The target is acyloxyacyl hydrolase from Chlorobiaceae, possibly a single domain of it.

Target sequence: MKKKFLRFFTTLLFVCSFIPGKLNAAPTATHDGVYLDEIAIGSGYAWGHLKFSEADYNAVPIFARFGFNMNSVFGMKESKSTLQLALEPFCNPVTEPDSGVETGLNVFIRYLQPVAPSVKLVGEIGSGPMYLSINSAEQGKAGFNFLNQFGLGAQVAVSPKSAITVGYRFRHLSNAGTSEPNRGINSNAVVVSYSLLY

Starting antibody Fv, with heavy and light chains each numbered sequentially: VH: QVQLQQPGAELVKPGASVRLSCKASGYTFTLYNMYWVRQRPGQGLQSIGGIDPSNGITNFNERFKTKATLTVDKSSSIAYLQLNSLTSEDSAVYYCTRTNTPNYELGFAYWGQGTLVTVSA VL: DIQMTQTTSSLSASLGDRVTISCRASQDIFNFLNWYQQKPDGTVKLLIYYTNELQSGVSSRFSGSGSGTDYSLTIKNLEQEDIATYFCQQMLTYSSTFGGGTKLEIK

Modelled complex:
Amino acid sequence: MKKKFLRFFTTLLFVCSFIPGKLNAAPTATHDGVYLDEIAIGSGYAWGHLKFSEADYNAVPIFARFGFNMNSVFGMKESKSTLQLALEPFCNPVTEPDSGVETGLNVFIRYLQPVAPSVKLVGEIGSGPMYLSINSAEQGKAGFNFLNQFGLGAQVAVSPKSAITVGYRFRHLSNAGTSEPNRGINSNAVVVSYSLLY
Amino acid sequence: QVQLQQPGAELVKPGASVRLSCKASGYTFTLYNMYWVRQRPGQGLQSIGGIDPSNGITNFNERFKTKATLTVDKSSSIAYLQLNSLTSEDSAVYYCTRTNTPNYELGFAYWGQGTLVTVSA
Amino acid sequence: DIQMTQTTSSLSASLGDRVTISCRASQDIFNFLNWYQQKPDGTVKLLIYYTNELQSGVSSRFSGSGSGTDYSLTIKNLEQEDIATYFCQQMLTYSSTFGGGTKLEIK
């Protein structure tokens, strides 16, 4: 497990280092095509209630975000709003009902709408493969799952090239019927991230 | 090179309207809000409001909501400030200005030379 | 609207001096505070944005500080070219506002 996780993380870092369009922070309109516009690190707190075991489900989100501006693909090159495809690798300690981890990669579609000179509202929806290391009545033995999320938040500038995002995420953990049981684990999260903007 | 070009002066009669222009060049016009700032003789700077050229949405400081109208011509990269029902209190220099960065609007780094509006019978 | 107050309307100082200009907001503006210089000819120049970020091309003799409602601009080693009026501006909201200005004169 640890060696496979290290190889996955090392491969992800290697792939990210070859992403084209890695430039200085520049106006959205000066970039052609898809380009990296955000690198972030974030954490938070997730809480829920297991509906069959009737226990708490608590975790600590810990993630990075690699955001790619998709404006050119959707005819939005002349817009100050951003349509973003984001890759969020995560490794979230689980603290209830048992000690464990949620680890994997989420892909989000994120929409950022300016509402003040220093503030953008964020809407996001995402999914991706993950490993849940605990057993539960809801999801059975430790194993493969998907972490599905949608959220709302605000990104607030804290310098010309950096921002803090505070948001809420609803989380639905499920294996999409790939094994039994598959009752689902729902949770709420508050997340905070610090971003470098490009 | 970012440039904001404004006519030097306008002379208008009380009760009339005037439309001030600001020609933008050297950047993608629709990606930045355009702002307008007034300065009466011997007085400080007063922000009037701004406009998003991509969609025409405006914001105004309260005291200018009924006095001013902001519009743009996207095809020519010109922003307009229209001042209505002019009085001698509207005699001032009017600047157009734009922010220094595209991600967030943190400061007005690019200024037109200003248009002197004189309201005289 | 958020009111910006510069209680000192004018200052006199000598060449080489260090001067500090104060600005107060009517509410917390979370460091979204800018400083501008207006020369006697009417030319306006951004000096500092986001409390302490120096605008490109501006002398490092200018610096800014503050938080919450209280902010200041510091000019060190005062030079003749610093004769101007200095304005603070909050830009937390699109309905931004300027302080009344502080005119700097050199003795």
């Amino acid at each position: 497990m640890k060696k496979k996780f290290l190889r996955f993380f090392t491969t992800l870092l290697f792939v990210c280092s070859f992403i084209p369009g890695k430039l200085n922070a520049a106006p959205t309109a000066t970039h052609d095509g898809v380009y990296l516009d955000e690198i972030a690190i974030g954490s938070g707190y997730a809480w829920g209630h297991l509906k069959f075991s009737e226990a708490d489900y608590n975790a600590v989100p810990i993630f990075a975000r690699f955001g790619f501006n998709m404006n050119s693909v959707f005819g939005m090159k002349e817009s100050k709003s951003t349509l973003q495809l984001a890759l969020e690798p995560f490794c979230n300690p689980v603290t209830e009902p048992d000690s464990g981890v949620e680890t994997g990669l989420n892909v989000f579609i994120r929409y950022l709408q300016p509402v003040a000179p220093s503030v953008k509202l964020v809407g996001e929806i995402g999914s991706g493969p993950m490993y849940l290391s605990i057993n539960s009545a809801e999801q059975g033995k430790a194993g493969f799952n998907f972490l599905n999320q949608f959220g709302l938040g605000a990104q607030v500038a804290v310098s010309p090239k950096s921002a803090i995002t505070v948001g809420y995420r609803f989380r639905h953990l499920s294996n999409a019927g790939t094994s039994e049981p598959n009752r689902g684990i729902n949770s709420n999260a508050v997340v905070v991230s610090y971003s470098l903007l490009y | 090179q970012v440039q904001l070009q404004q006519p030097g002066a306008e002379l208008v009669k009380p009760g009339a309207s005037v439309r001030l222009s600001c020609k933008a060049s050297g950047y993608t016009f629709t990606l930045y809000n355009m702002y307008w700032v007034r300065q009466r003789p011997g007085q400080g700077l007063q922000s009037i409001g701004g406009i998003d050229p991509s969609n025409g949405i405006t914001n105004f400081n309260e005291r200018f909501k009924t006095k001013a109208t902001l519009t743009v011509d996207k095809s020519s990269s010109i922003a307009y400030l229209q001042l209505n029902s002019l009085t001698s209190e509207d005699s001032a220099v009017y600047y157009c200005t734009r922010t220094n960065t595209p991600n967030y609007e943190l400061g007005f780094a690019y200024w037109g030379q200003g248009t002197l509006v004189t309201v005289s019978a | 609207d958020i009111q910006m107050t510069q209680t000192t309307s004018s200052l006199s100082a000598s060449l080489g001096d260090r001067v500090t200009i104060s600005c107060r907001a009517s509410q917390d503006i979370f460091n979204f505070l800018n400083w501008y210089q207006q020369k006697p000819d009417g030319t306006v120049k951004l000096l500092i944005y986001y409390t302490n970020e120096l605008q490109s091309g501006v002398s490092s003799r200018f610096s800014g500080s503050g938080s919450g409602t209280d902010y200041s601009l510091t000019i060190k080693n005062l030079e003749q070219e610093d004769i101007a009026t200095y304005f603070c501006q909050q830009m937390l909201t699109y309905s931004s506002t300027f302080g009344g200005g502080t005119k700097l004169e050199i003795k």

Every structure here is computed, and every binding verdict is a prediction drawn from those structures rather than a measurement.

Problem: How does heavy L31→Y, in CDR-H1, affect predicted recognition of the target?

Solution: Recognition improves. Heavy L31 rests against target A29 and E78, whereas tyrosine keeps only E78, so the contacts alone do not explain the gain. This mutant becomes the template, the design on which further mutations are made.

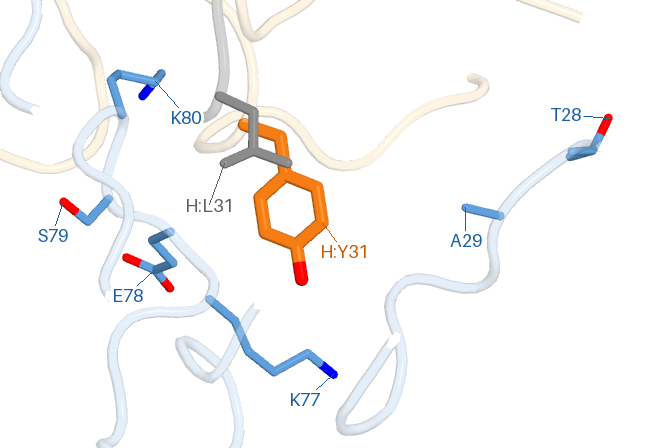
Heavy L31→Y near target A29 and E78, with the old side chain gray, the new one orange and the target blue. Each close-up shows one of several predicted models, with close polar atoms joined by dashes; a bond that most other predictions lack is treated as absent in the text.

Problem: With heavy E105→D, in CDR-H3, is the binder predicted to become less sticky?

Solution: Yes, less sticky. Both residues lie against target P117 and share a backbone-to-backbone hydrogen bond with it. Aspartate has the same charge but is one carbon shorter, so reach may matter. The template keeps glutamate.

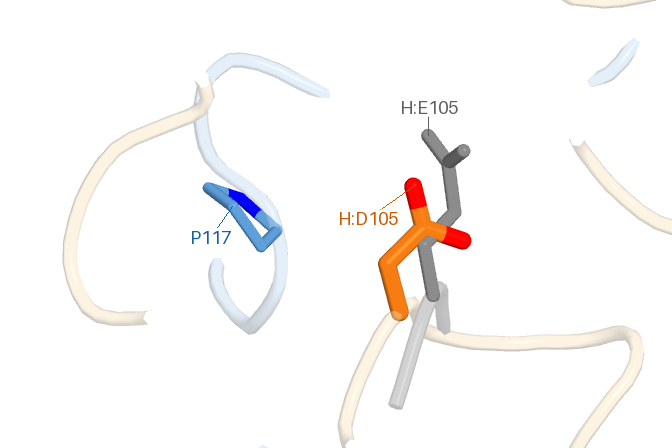
Heavy E105→D beside target P117.

Problem: Does heavy S54→K, in CDR-H2, help or hurt predicted binding?

Solution: It hurts. Serine sits snugly against target E78, while lysine only grazes E78 and S79. The binder shifts and, despite new contacts elsewhere, loses the salt bridge from heavy K74 to target E78. A long side chain seems to disturb this site even with a complementary charge. Serine stays.

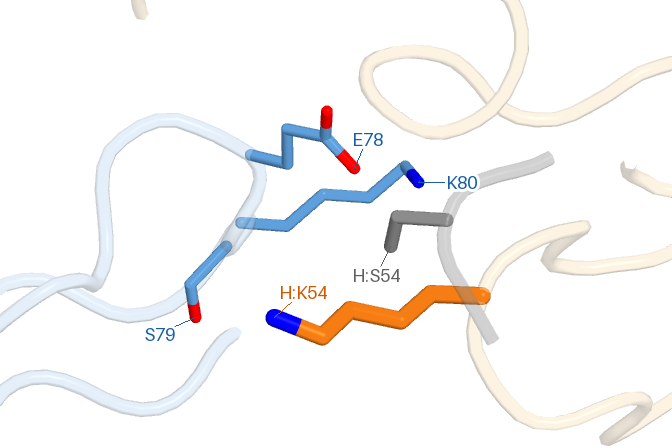
Heavy S54→K near target E78, S79 and K80.

Problem: Does heavy E105→Y reduce the binder's predicted affinity?

Solution: Yes, affinity seems to fall sharply. Glutamate holds target P117, but with tyrosine no reliable binding arrangement emerges. Since aspartate also falls short, this position may need both glutamate's length and its slender shape.

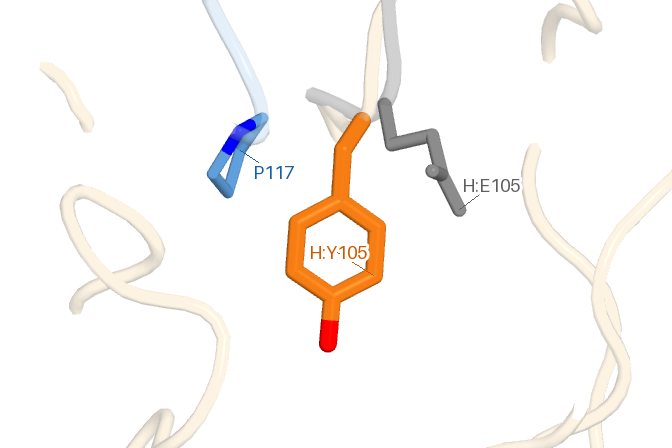
Heavy E105→Y beside target P117.

Problem: Is predicted binding better after light Y94→M, in CDR-L3, or not?

Solution: No, it is far worse. Tyrosine covers target V115, A116 and P117, where a strand runs into a loop, and the methionine mutant cannot be placed with confidence. A flexible hydrophobic chain appears to be a poor substitute for a flat ring.

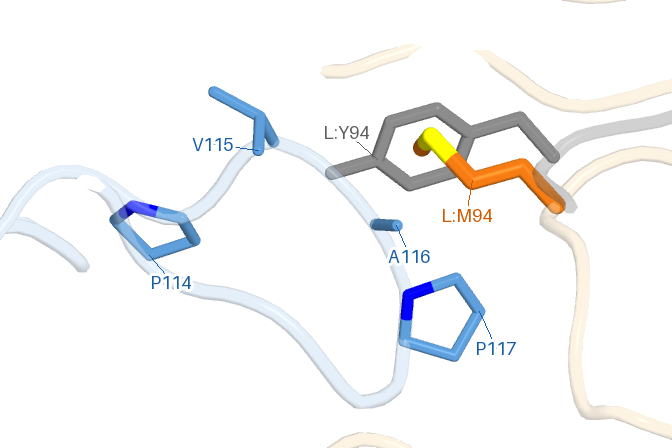
Light Y94→M beside target P114 through P117.

Problem: What is the expected effect of heavy Y31→W on binding?

Solution: It is expected to diminish binding. Tryptophan extends beyond target E78 to A29, T30, H31 and K77, and hydrogen-bonds to the K77 backbone. Heavy N33 also gains a hydrogen bond to target K80. These additions leave the decline unexplained: touching more of the target need not help. Tyrosine remains.

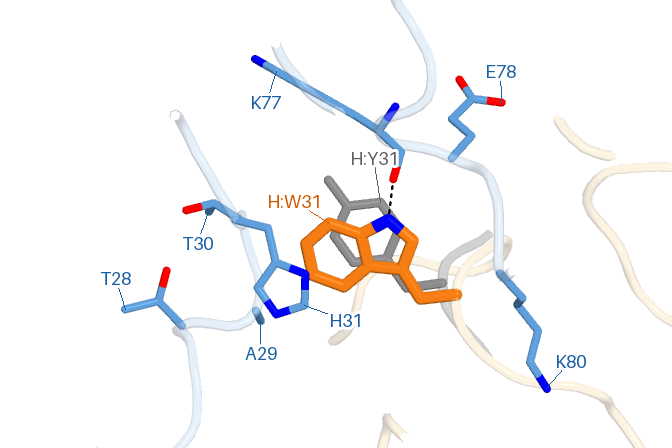
Heavy Y31→W near target A29, T30, H31, K77 and E78.

Problem: What does heavy P102→R, in CDR-H3, do to predicted recognition?

Solution: Recognition improves. Proline has no lasting contact, whereas arginine hydrogen-bonds to the backbone of target K77. Hydrogen bonds also form from heavy T30 to target E78 and from heavy N103 to target K120, and light F32 meets target A157. Arginine's long reach probably helps secure the target loop. The template now carries R102.

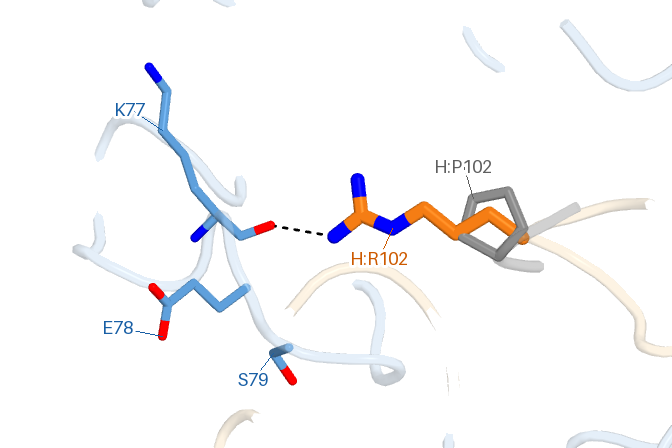
Heavy P102→R near target K77, E78 and S79.

Problem: Does light Y94→D make the modelled binder less sticky?

Solution: Yes, much less. Tyrosine's contact with target V115, A116 and P117 gives way to an uncertain complex. A short, charged side chain is probably ill suited to covering these nonpolar residues.

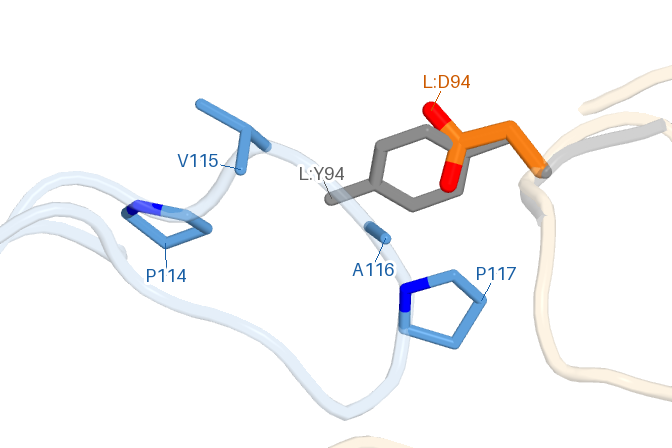
Light Y94→D near target P114 through P117, with the mutant overlaid on the template's pose.

Problem: Is light Y94→L predicted to help or hurt?

Solution: It hurts. Leucine keeps target P117 but gives up V115 and A116. Heavy E105 also stops packing against target P117, although heavy R102 gains a hydrogen bond to the target S79 backbone. Leucine suits a nonpolar surface but apparently covers too little of it.

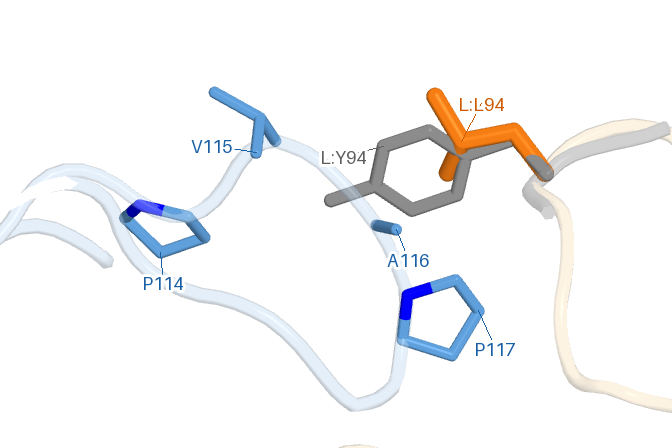
Light Y94→L beside target P114 through P117.

Problem: Does light Y94→K lower the computed affinity?

Solution: Yes, it seems to drop steeply. Like leucine, lysine retains only target P117, yet it fares worse, perhaps because it also brings a charge to the nonpolar patch. The template keeps tyrosine.

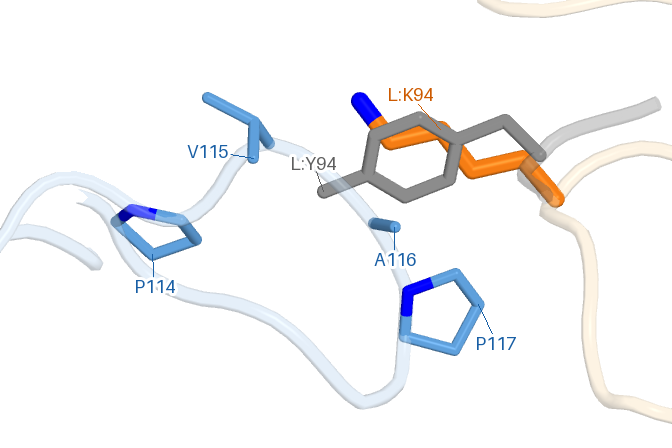
Light Y94→K beside target P114 through P117.

Problem: After heavy Y104→A, in CDR-H3, is predicted binding better or not?

Solution: No, it is worse. Tyrosine lies across target S118, V119, K120, Q155, A157 and L197, mostly strand residues, and hydrogen-bonds to Q155. Alanine merely brushes the surface. Heavy N103 loses its side-chain bond to target K120, and light Y50 and E53 slip from target S159 and P160. Bulk here seems to support neighbouring contacts, so tyrosine stays.

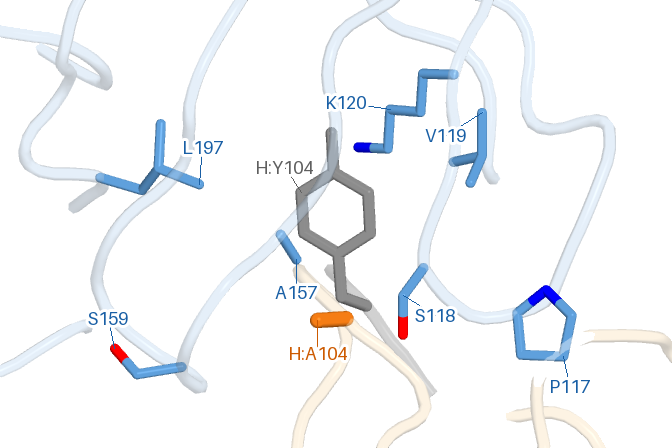
Heavy Y104→A near target S118, V119, K120, A157 and L197.

Problem: What effect is expected from light F32→V + light L92→F, in CDR-L1 and CDR-L3?

Solution: Essentially none. Light F32 contacts target S118, V156 and A157, while valine scarcely reaches S118. Either residue at light 92 only skims target A116 and P117. A new hydrogen bond from light Y50 to the target A157 backbone may offset the lost packing. Neither mutation is kept.

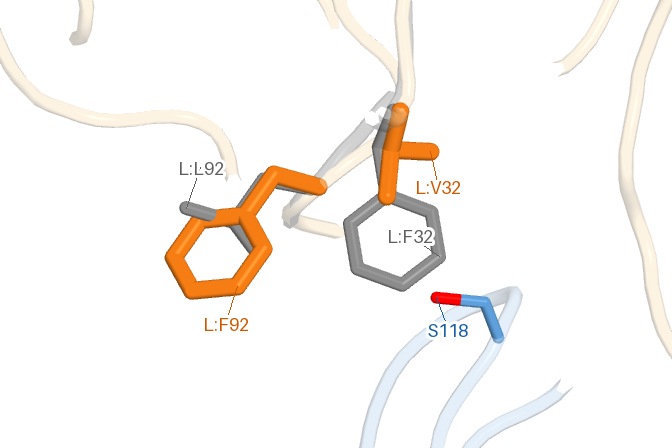
Light F32→V + light L92→F near target S118, with the template overlaid on the new pose.

Problem: How does predicted recognition respond to heavy Y104→I?

Solution: It looks essentially the same. Isoleucine keeps target S118, A157 and L197 but loses V119, K120 and the hydrogen bonding to Q155, while heavy R102 gains a bond to the target S79 backbone. Compared with alanine, this suggests that hydrophobic bulk matters more than tyrosine's hydroxyl. The template is unchanged.

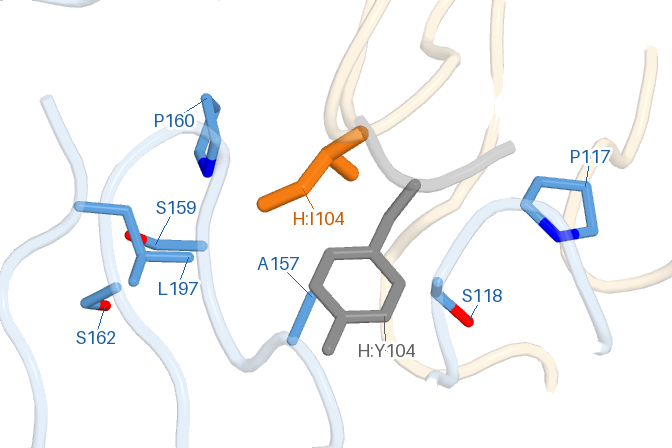
Heavy Y104→I near target S118, A157 and L197.

Problem: With heavy R102→K + light Y94→R, is the binder expected to be less sticky?

Solution: Yes, far less. The template bonds to the target K77 backbone and covers target V115 through P117, but the mutant has no dependable placement. The earlier losses at light 94 make that mutation a suspect, though the two effects cannot be separated.

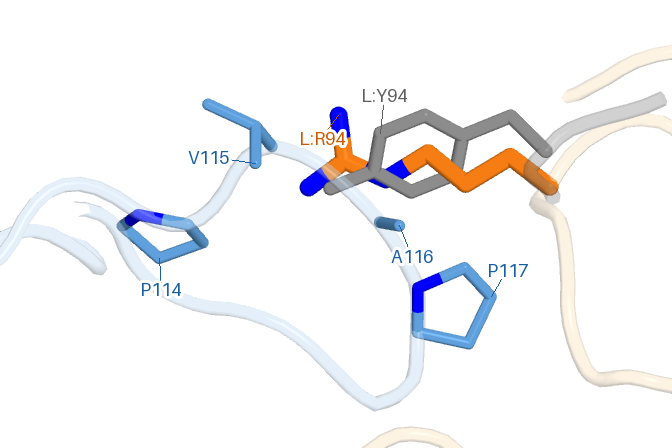
Light Y94→R beside target P114 through P117.

Problem: Does heavy T101→L + light Y50→Q, in CDR-H3 and CDR-L2, help or hurt predicted binding?

Solution: It helps. Heavy T101 has no stable contact, whereas leucine settles against target P160, a natural nonpolar partner. Light Y50 lies on target V158 and S159; glutamine keeps S159 and hydrogen-bonds to the A157 backbone, while light F32 loses target A157. Either mutation could supply the gain, and both enter the template.

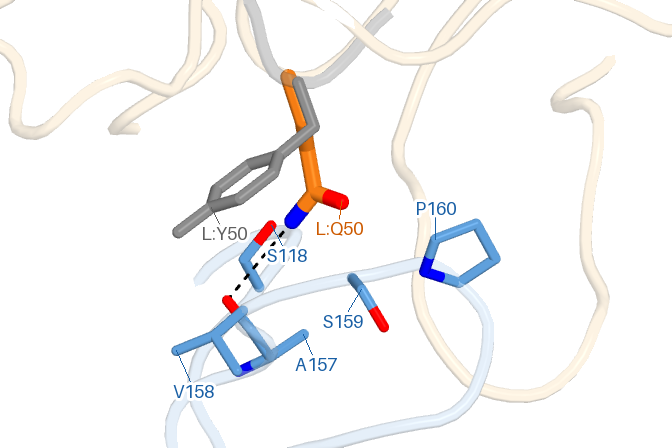
Light Y50→Q near target A157, V158, S159 and P160.

Problem: Does heavy Y104→K + heavy L106→I, both in CDR-H3, reduce predicted affinity?

Solution: Yes, it seems to fall greatly, and the mutant cannot be confidently positioned. In the template, heavy Y104 covers the strands around target A157 and L197, while heavy L106 only brushes the target. Burying lysine's charge is a plausible cause, but neither mutation is tested alone.

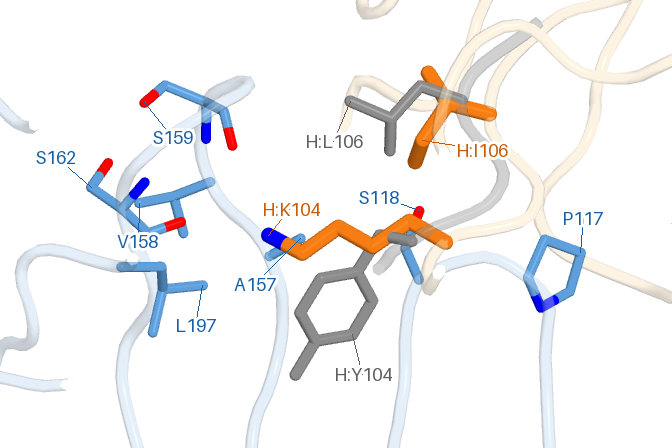
Heavy Y104→K + heavy L106→I near target S118, A157 and L197, with the mutant overlaid on the template's pose.

Problem: Is computed binding better after heavy E105→D + light L92→F, or not?

Solution: No, it is worse. Heavy 105 still holds target P117, and light 92 remains marginal. However, heavy T30 loses its hydrogen bond to target E78, and heavy N103 its side-chain bond to target K120. Aspartate is the likelier cause, since it also hurts alone. Neither mutation is adopted.

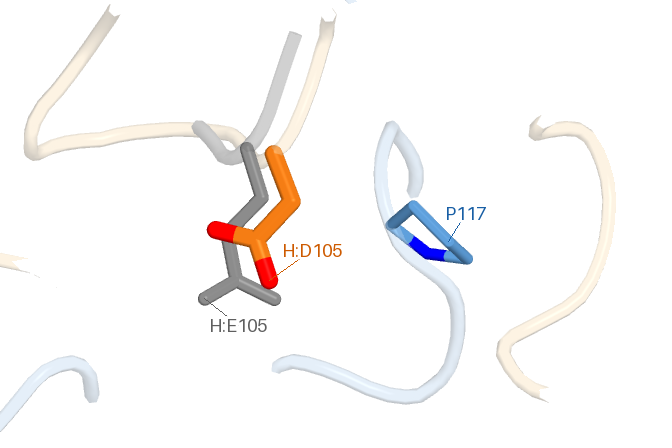
Heavy E105→D beside target P117.

The best design carries heavy L31→Y + heavy T101→L + heavy P102→R + light Y50→Q, and is predicted to bind far better than the starting antibody, with a confidently modelled interface.

Final sequence: VH: QVQLQQPGAELVKPGASVRLSCKASGYTFTYYNMYWVRQRPGQGLQSIGGIDPSNGITNFNERFKTKATLTVDKSSSIAYLQLNSLTSEDSAVYYCTRTNLRNYELGFAYWGQGTLVTVSA VL: DIQMTQTTSSLSASLGDRVTISCRASQDIFNFLNWYQQKPDGTVKLLIYQTNELQSGVSSRFSGSGSGTDYSLTIKNLEQEDIATYFCQQMLTYSSTFGGGTKLEIK

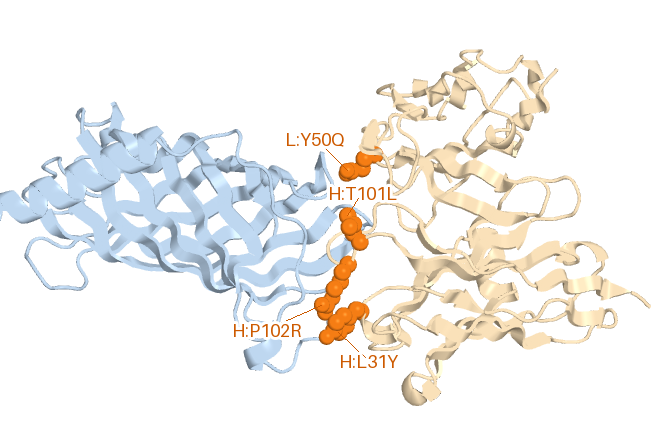
The final complex, with the target pale blue, the binder pale orange and the changed side chains as orange spheres.

The predictions favor broad side chains over the target's nonpolar patches: tyrosine at light 94 for target V115 through P117, and tyrosine or isoleucine at heavy 104 for target A157 and L197. Between them, heavy 105 prefers glutamate against target P117. Leucine at heavy 101, on target P160, is favored together with glutamine at light 50, which bonds to the target A157 backbone.

At the charged target loop from K77 to K80, the predictions favor arginine at heavy 102, tyrosine at heavy 31 and a small serine at heavy 54, preserving the salt bridges from heavy K74 to target E78 and heavy D52 to target K80. They disfavor charged or nonaromatic residues at light 94, alanine and possibly lysine at heavy 104, aspartate or tyrosine at heavy 105, lysine at heavy 54, and tryptophan at heavy 31.